The surface that the binder covered on this target, a phosphotransferase enzyme family protein from Actinomycetes, was built from helices and neighbouring loops. It mixed small aliphatic side chains with aromatic rings and scattered charges. The binder was a nanobody of 115 residues, with three variable loops, CDR1 to CDR3, carried on a framework.

Target sequence: MTQLPWSELPRSVRDEVERRVGRVTASHPATGGRSNITTTLHTPHGPVFIKGARERPFVGSLRNEAATNPYVRELAPALLWSFETDGWVMLGFEHVDGHRADFSPGSADLPLLREALTQLEGLPLPPHATARVERHYDHEPAMSGEALVHSDLNRHNVLIAQGRAHIVDWAWACRGAPWVDLAMCAFGLMVAGHTIQAAEDWCRPSRVWTDGPHLDRFTAAHARVWAHAVSVDPSDWKQRAADIAQRWASAHGMAQTSIRSKEVPP

Starting binder sequence: QLQLVESGGGLVQAGGSMRLSCAASRNVDLDVAGWHRQAPGKQRELVAKIVGDKTTYADSVKGRFTISRDNTKNTVYLQMNSLKVEDTAVYYCAALEDFIFNAYWGQGTQVTVSS

Structure prediction before any mutation:
């Protein structure tokens, strides 16, 4: 994916942004994300956070994020405007000045994260959210459902500002079982140093949490996703995540599936 | 379902060159794409990968092999120069479509370098 600075956007796109925010005097790129541009713009009316894409599938993801924002305003920075021009999809958000949530044991951010997840559990499923979360997990039926799922909950998508957790990057918002975001969050806690028991205990106060066969099957499918990712791109951080995912599945009585036959064709 | 199809393998003399191609069966952006090889009696090893514009190579092929891609054709290439008998292997294309999700492997193509 090609990341662009503000200055390299087409003039037509830059003009349309400036029509909405005034003259841009500086930009501060953000790291990460699944878009062609992610940056904070300095404007006469204060900072504005923008995301933009021209490449598939990221155009579709940003359209999904824009359509989702009205339904998640309690948790997400407000979408101020959006437009499409010259094949670009552009979104402008209220800037949130905070820090990425610390998922490590003992973090003061964890109670705020739990409060945000409780608010998410109460949100209605948007009509446009037709994609299913299990599509990424070999279509595992245990993950199916009709709840709103963020589907990318990790420490990089949670900002702490003004004593609250804000959940950002709703580009993959979809539908699934109501416990799925909590399960992904539990994994994020394990990656950050929690034991499996501590991470699951942190989730148990939620009324949507599951300790039954559905969680068992999720851990197996989730571990398989990480094992396949490592087989394609063996990096240290992917290997650590895959090892943790496998330990989680093993704790749930799910035997490690041989991946040799799936990684190398006969 | 997405398929990765390798082509370009075959027999080549030591010192020669060969280009492998890996075409995706549908129009898709691949976050990570790479080439692996498995020589007779050896474990499969990563040869080259491309993530965005960043390329990475195994030490045994640095300076001789070049990975590239053409996103308009959904194709990843491996240019192999100064081939050695030790490069003889089945070469596999592999990719990740969405960050860590949707891992795909090709069927493999034989490369044989004769002395």
């Amino acid at each position: 994916m090609t990341q662009l600075p503000w200055s390299e956007l087409p003039r037509s796109v830059r003009d349309e942004v400036e029509r909405r925010v005034g003259r841009v005097t500086a930009s501060h790129p953000a790291t990460g994300g699944r878009s062609n541009i992610t940056t904070t713009l300095h404007t006469p009316h204060g900072p504005v956070f923008i995301k933009g894409a021209r490449e598939r599938p990221f155009v579709g993801s940003l359209r999904n994020e824009a359509a989702t924002n009205p339904y998640v305003r309690e948790l997400a920075p407000a979408l101020l405007w959006s437009f499409e021009t010259d094949g670009w999809v552009m979104l402008g958000f209220e800037h949130v000045d905070g820090h990425r949530a610390d998922f490590s044991p003992g973090s003061a951010d964890l109670p705020l994260l739990r409060e945000a997840l409780t608010q998410l559990e109460g949100l209605p499923l948007p009509p446009h959210a037709t994609a299913r979360v299990e599509r990424h997990y070999d279509h595992e039926p245990a993950m199916s459902g009709e709840a709103l799922v963020h589907s990318d909950l990790n420490r990089h998508n949670v900002l702490i500002a003004q004593g609250r957790a804000h959940i950002v990057d709703w580009a993959w918002a979809c539908r699934g079982a109501p416990w799925v975001d909590l399960a992904m969050c539990a994994f994020g806690l394990m990656v950050a140093g929690h034991t499996i028991q501590a991470a699951e205990d942190w989730c148990r106060p939620s009324r949507v949490w599951t300790d039954g066969p559905h969680l068992d099957r999720f851990t197996a499918a989730h571990a398989r996703v990480w094992a396949h990712a490592v087989s394609v791109d063996p990096s240290d951080w992917k290997q650590r995540a895959a090892d943790i995912a496998q330990r989680w599945a093993s704790a749930h009585g799910m035997a490690q599936t041989s991946i040799r036959s799936k990684e190398v064709p006969p | 379902q997405l398929q990765l199809v390798e082509s370009g393998g075959g027999l080549v003399q030591a010192g020669g060159s060969m280009r492998l191609s890996c075409a995706a069966s549908r129009n898709v952006d691949l976050d990570v794409a790479g080439w692996h090889r498995q020589a007779p009696g050896k474990q499969r090893e990563l040869v080259a990968k491309i993530v965005g514009d960043k390329t990475t190579y195994a030490d045994s092929v640095k300076g001789r092999f070049t990975i590239s891609r053409d996103n308009t054709k959904n194709t990843v290439y491996l240019q192999m120069n100064s081939l050695k008998v030790e490069d003889t292997a089945v070469y596999y294309c592999a990719a990740l479509e969405d960050f860590i999700f949707n891992a795909y492997w090709g069927q493999g193509t034989q490369v044989t370098v004769s002395s």

All structures and binding effects described here were predicted by computation, and none was measured. Residues were numbered sequentially along each chain, without an antibody numbering scheme. Each mutant was made from, and compared with, the best design so far, called the template.

The predicted binding change for N102->L, in CDR3 of the starting binder, was a large decrease. The asparagine had only grazed target R135 and H136, yet with leucine the binder could not be placed reliably on the target. Such light contacts did not explain so large a loss, although asparagine can support loop conformations that suit leucine poorly. The starting design remained the template.

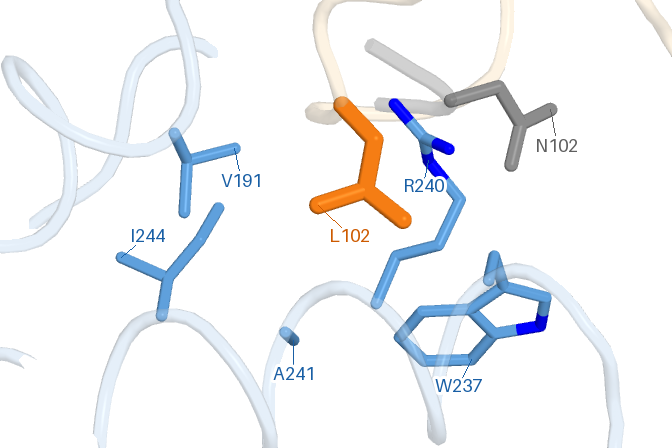
N102->L is shown with the old binder laid onto the new pose, the old side chain in gray, the new one in orange, and target V191, W237, R240, A241 and I244 in blue. In every panel, a dashed line is a polar contact in that particular model; some don't hold up in repeat predictions, and the text doesn't count them.

Against the template, D29->Y + K54->S was predicted to make a far better binder. In CDR1, D29 had rested on target P57 with its negative charge close to that of target E55. Tyrosine kept the proline contact, added packing against target M1 and F58, and hydrogen-bonded to the M1 backbone. Elsewhere, binder D98 gained a salt bridge to target R34. Position 54, in CDR2, made no lasting contact as either lysine or serine. Exchanging a repelled charge for a well-packed ring was the likelier source of the gain, but neither mutation was made alone. Both were carried forward.

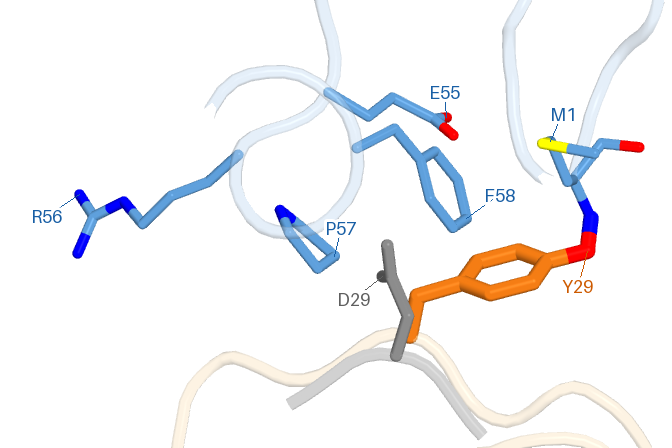
D29->Y is shown with target M1, E55, R56, P57 and F58.

In the F101->Y mutant, the binder's modelled hold on the target was stronger. This CDR3 phenylalanine had lain against target H136, Y137, W172 and V225, a largely aromatic patch. Tyrosine preserved all of that packing and added a hydrogen bond to Y137. The hydroxyl therefore seemed to supply a polar interaction without disturbing the fit of the ring. This mutant became the template.

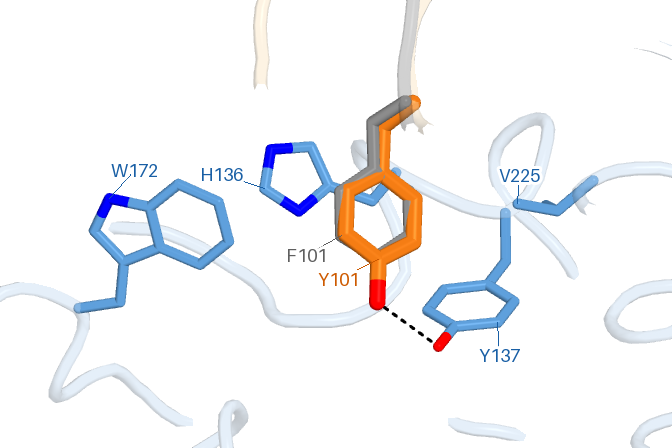
F101->Y is shown with target H136, Y137, W172 and V225.

Predicted affinity for the A94->F + Y101->Q mutant went down sharply. Within CDR3, A94 had touched target V232, while Y101 had occupied the aromatic patch. The mutant gave no dependable bound arrangement. One mutation added bulk at a close contact and the other removed a ring, so either could have done harm, and this pair could not separate them. Neither was kept.

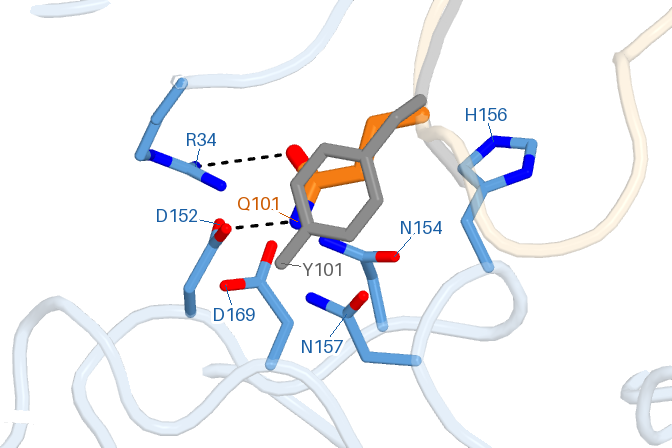
Y101->Q is shown with target R34, D152, N154, H156, N157 and D169, the old binder being laid onto the new pose.

When Y29->L was introduced into CDR1, computed binding weakened greatly. The tyrosine had packed against target M1, P57 and F58 and bonded to the M1 backbone, whereas the leucine mutant's position on the target was uncertain. Leucine is hydrophobic but has neither a flat ring nor a hydroxyl, which suggested that hydrophobicity alone was not enough here. The template kept Y29.

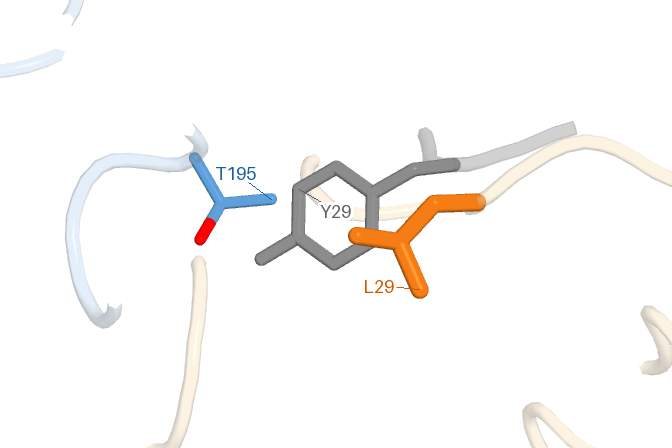
Y29->L is shown with target T195, the old binder being laid onto the new pose.

With A94->F on its own, binding was expected to fall far below that of the template. Alanine's methyl group had sat against target V232, and with phenylalanine no convincing complex emerged. The simplest inference was that the site had no room for a ring. This mutation was enough to account for the loss in the earlier double mutant, which left the effect of glutamine at binder position 101 unknown. A94 stayed.

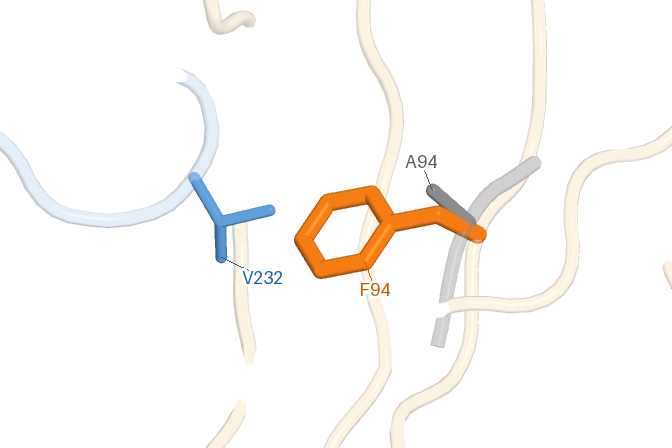
A94->F is shown with target V232, the old binder being laid onto the new pose.

For T56->S, in CDR2, the computed change in binding was an increase. Neither threonine nor serine made steady contact with the target, so the contacts offered no explanation. Removing a methyl group while keeping the hydroxyl might have eased the local backbone, but that was conjecture. S56 entered the template.

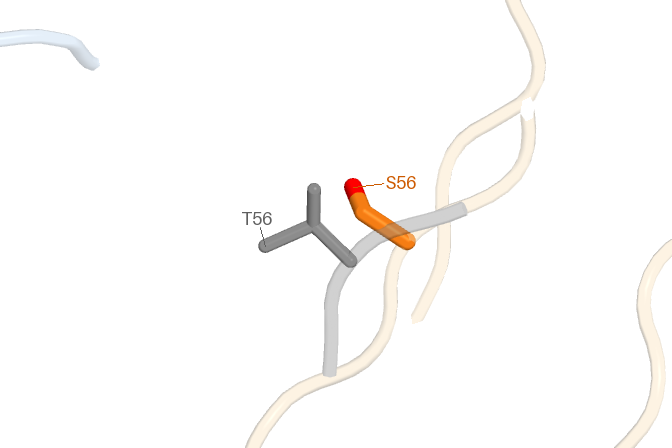
T56->S is shown, with no target residue close enough to be drawn.

Compared with the template, D98->P + Y101->F was predicted to leave a much poorer binder. In CDR3, D98 had formed a salt bridge with target R34, hydrogen-bonded to H136 and leaned on W172, while binder Y101 had bonded to target Y137. The mutant had no trustworthy placement. Phenylalanine at 101 had supported a bound complex in earlier templates, so suspicion fell more on proline, which removes the charge and constrains the backbone. It was not tested alone, however, and both mutations were dropped.

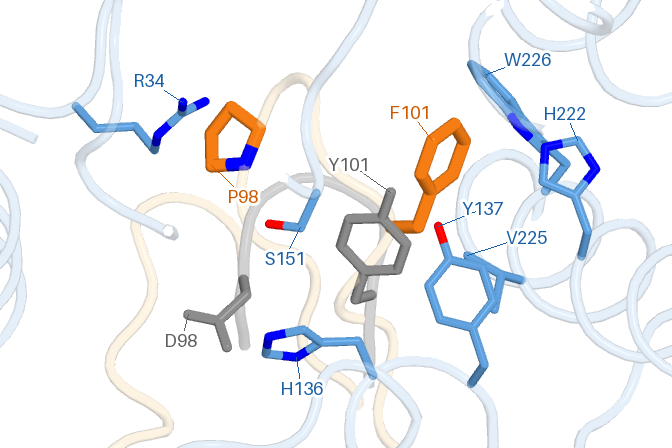
D98->P + Y101->F is shown with target R34, H136, Y137, S151, H222, V225 and W226.

In the V51->K mutant, the predicted grip on the target was firmer. This CDR2 valine had just brushed target M1, and the lysine found no consistent partner. A charged side chain may suit an exposed position better than a hydrophobic one, but no new contact accounted for the gain. K51 was carried forward.

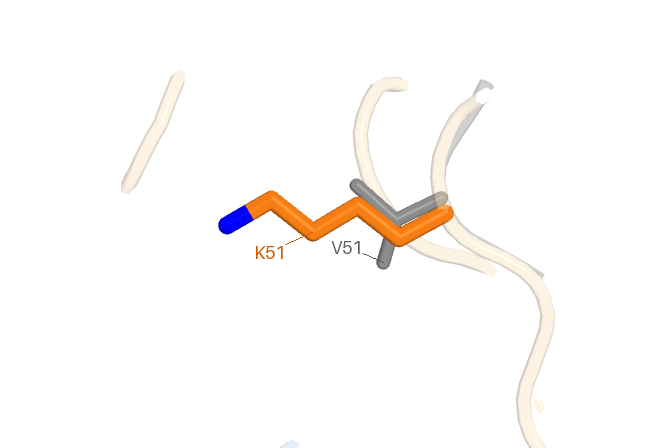
V51->K is shown, with no target residue near enough to appear.

Predicted affinity for the Y29->M mutant went down. Methionine packed against target E55 and P57 but gave up the tyrosine's contacts with M1 and F58, including the backbone hydrogen bond. Binder D98 also lost its hydrogen bond to target H136. The penalty was milder than leucine's had been on an earlier template, perhaps because an unbranched, flexible chain adapted more easily to this surface. Tyrosine was retained.

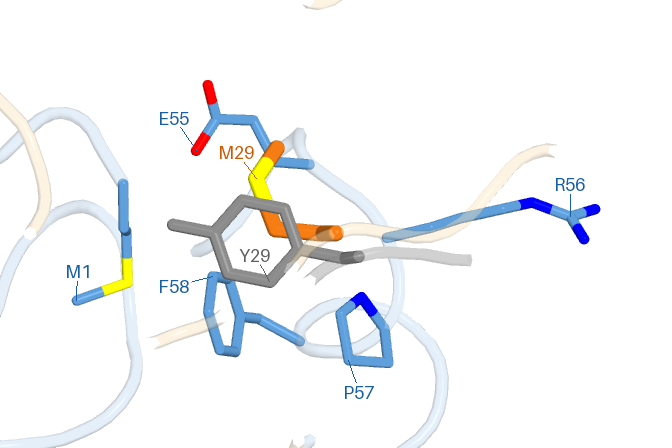
Y29->M is shown with target M1, E55, R56, P57 and F58.

When L96->D + I100->S was introduced into CDR3, modelled binding became much weaker. L96 had covered target A229 and V232, and I100 had covered target V225, W226 and A229, all on one hydrophobic helical face. The mutant could not be positioned with confidence. A charge and a small polar group would be poor partners for that face, since burying them costs hydration and returns little packing. The share of each mutation was unresolved, and the template was unchanged.

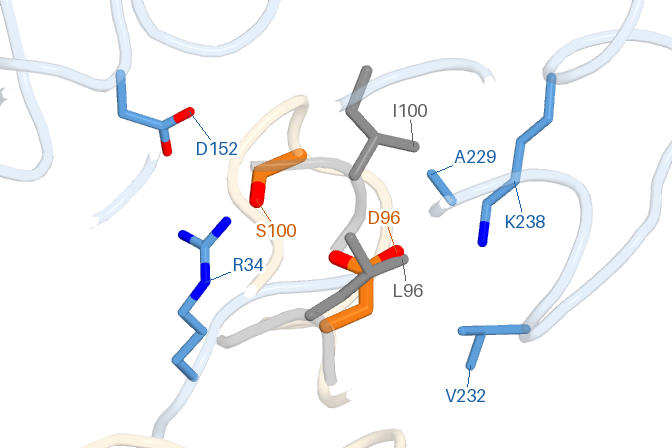
L96->D + I100->S is shown with target R34, D152, A229, V232 and K238, the old binder being laid onto the new pose.

Once Y101->L was made, binding was expected to decrease steeply relative to the template. Leucine still reached target H136 and W172, but it lost Y137 and V225 along with the hydrogen bond. Nearby in CDR3, D98 no longer bonded to target H136, and I100 came away from target V225. Binder K51 gained a salt bridge to target D233, though it also approached the like charge of target K238. Since both phenylalanine and tyrosine had spanned the whole patch, a ring probably helped to seat the surrounding loop as well. Y101 stayed.

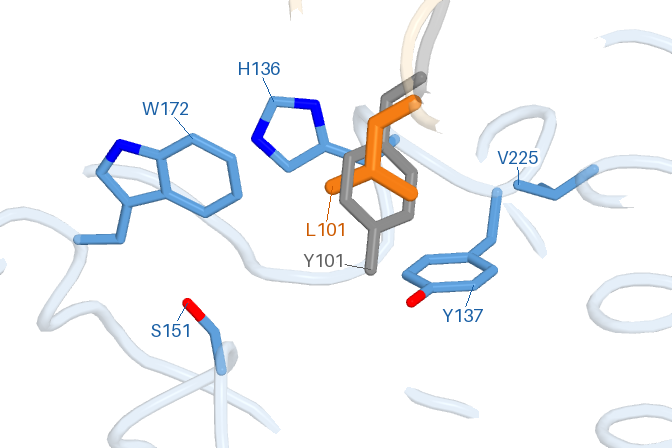
Y101->L is shown with target H136, Y137, S151, W172 and V225.

The predicted effect of Y29->M + D53->T was a decrease in binding. Methionine again lay against target E55 and P57 without engaging M1 or F58, and the bond from binder D98 to target H136 again disappeared. In CDR2, D53 had lightly touched target M1, T2 and Q3, whereas threonine made no persistent contact. The result resembled that of Y29->M alone, so threonine brought no evident rescue. Neither mutation was adopted.

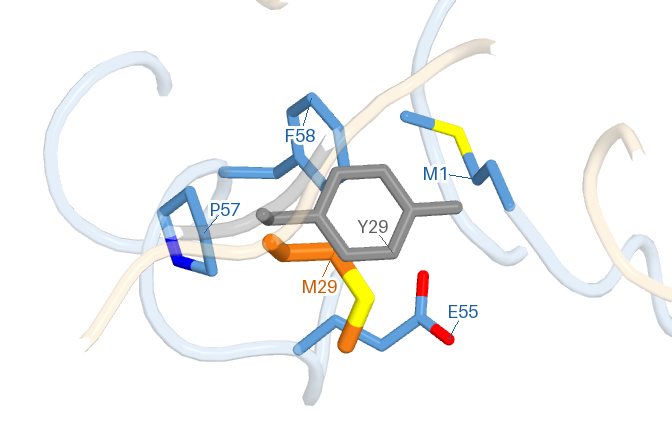
Y29->M is shown with target M1, E55, P57 and F58.

In the V32->K mutant, the binder's computed hold was far weaker. This CDR1 valine had packed against target D233. Lysine kept that contact and formed a salt bridge with it, but also came close to the positive charge of target K238. In the binder's framework, R44 gained a hydrogen bond to the backbone of target P265, and W105 gained contact with target V264. However, binder D31 lost its salt bridge to target R34, binder K49 its packing on target D233, and binder D98 its bond to target H136. Repulsion and disturbed contacts apparently outweighed the new interactions, and V32 was kept.

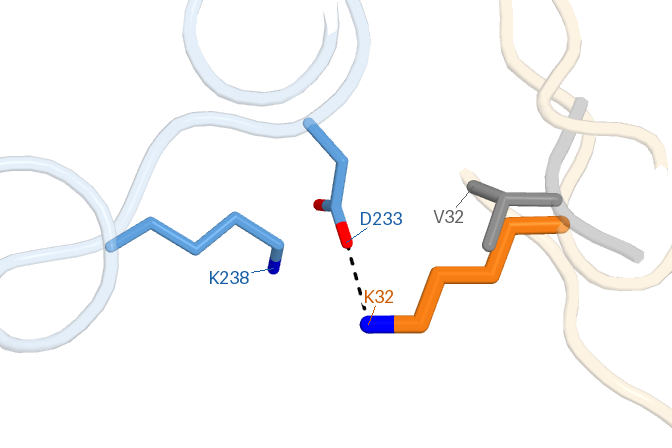
V32->K is shown with target D233 and K238.

The highest-ranked design of the series carried D29->Y + V51->K + K54->S + T56->S + F101->Y. It was predicted to bind far better than the start, and its interface was modelled with confidence.

Final binder sequence: QLQLVESGGGLVQAGGSMRLSCAASRNVYLDVAGWHRQAPGKQRELVAKIKGDSTSYADSVKGRFTISRDNTKNTVYLQMNSLKVEDTAVYYCAALEDFIYNAYWGQGTQVTVSS

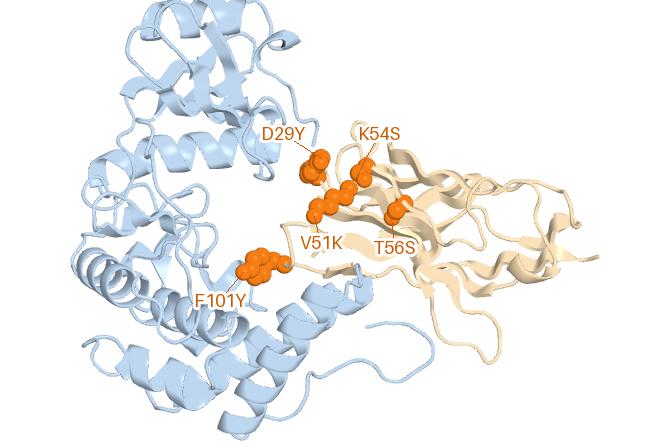
The whole final complex is shown with the target in pale blue, the binder in pale orange, and the side chains that differ from the start as orange spheres.

Overall, the predictions favored an interface centred on CDR3. Binder position 101 did best as tyrosine, with its ring against target H136, Y137, W172 and V225 and a hydrogen bond to Y137. The target's helical face from V225 to V232 was matched by hydrophobic L96 and I100 and a small A94 on the binder. Acidic binder residues D31 and D98 paired with target R34. In CDR1, position 29 favored a tyrosine that reached target M1, P57 and F58, and position 32 favored valine over lysine beside target D233, which binder K49 already engaged. Framework residues H36, L46 and W105 extended the interface but were never varied. In CDR2, K51 and S56 were preferred for reasons the contacts did not reveal.

The changes to avoid, by these predictions, were aliphatic replacements for either tyrosine, a large ring at 94, leucine at 102, and a positive charge at 32 near target K238. On the less direct evidence of paired mutations, the predictions also disfavored an acid at 29, proline at 98, and polar residues at 96 and 100.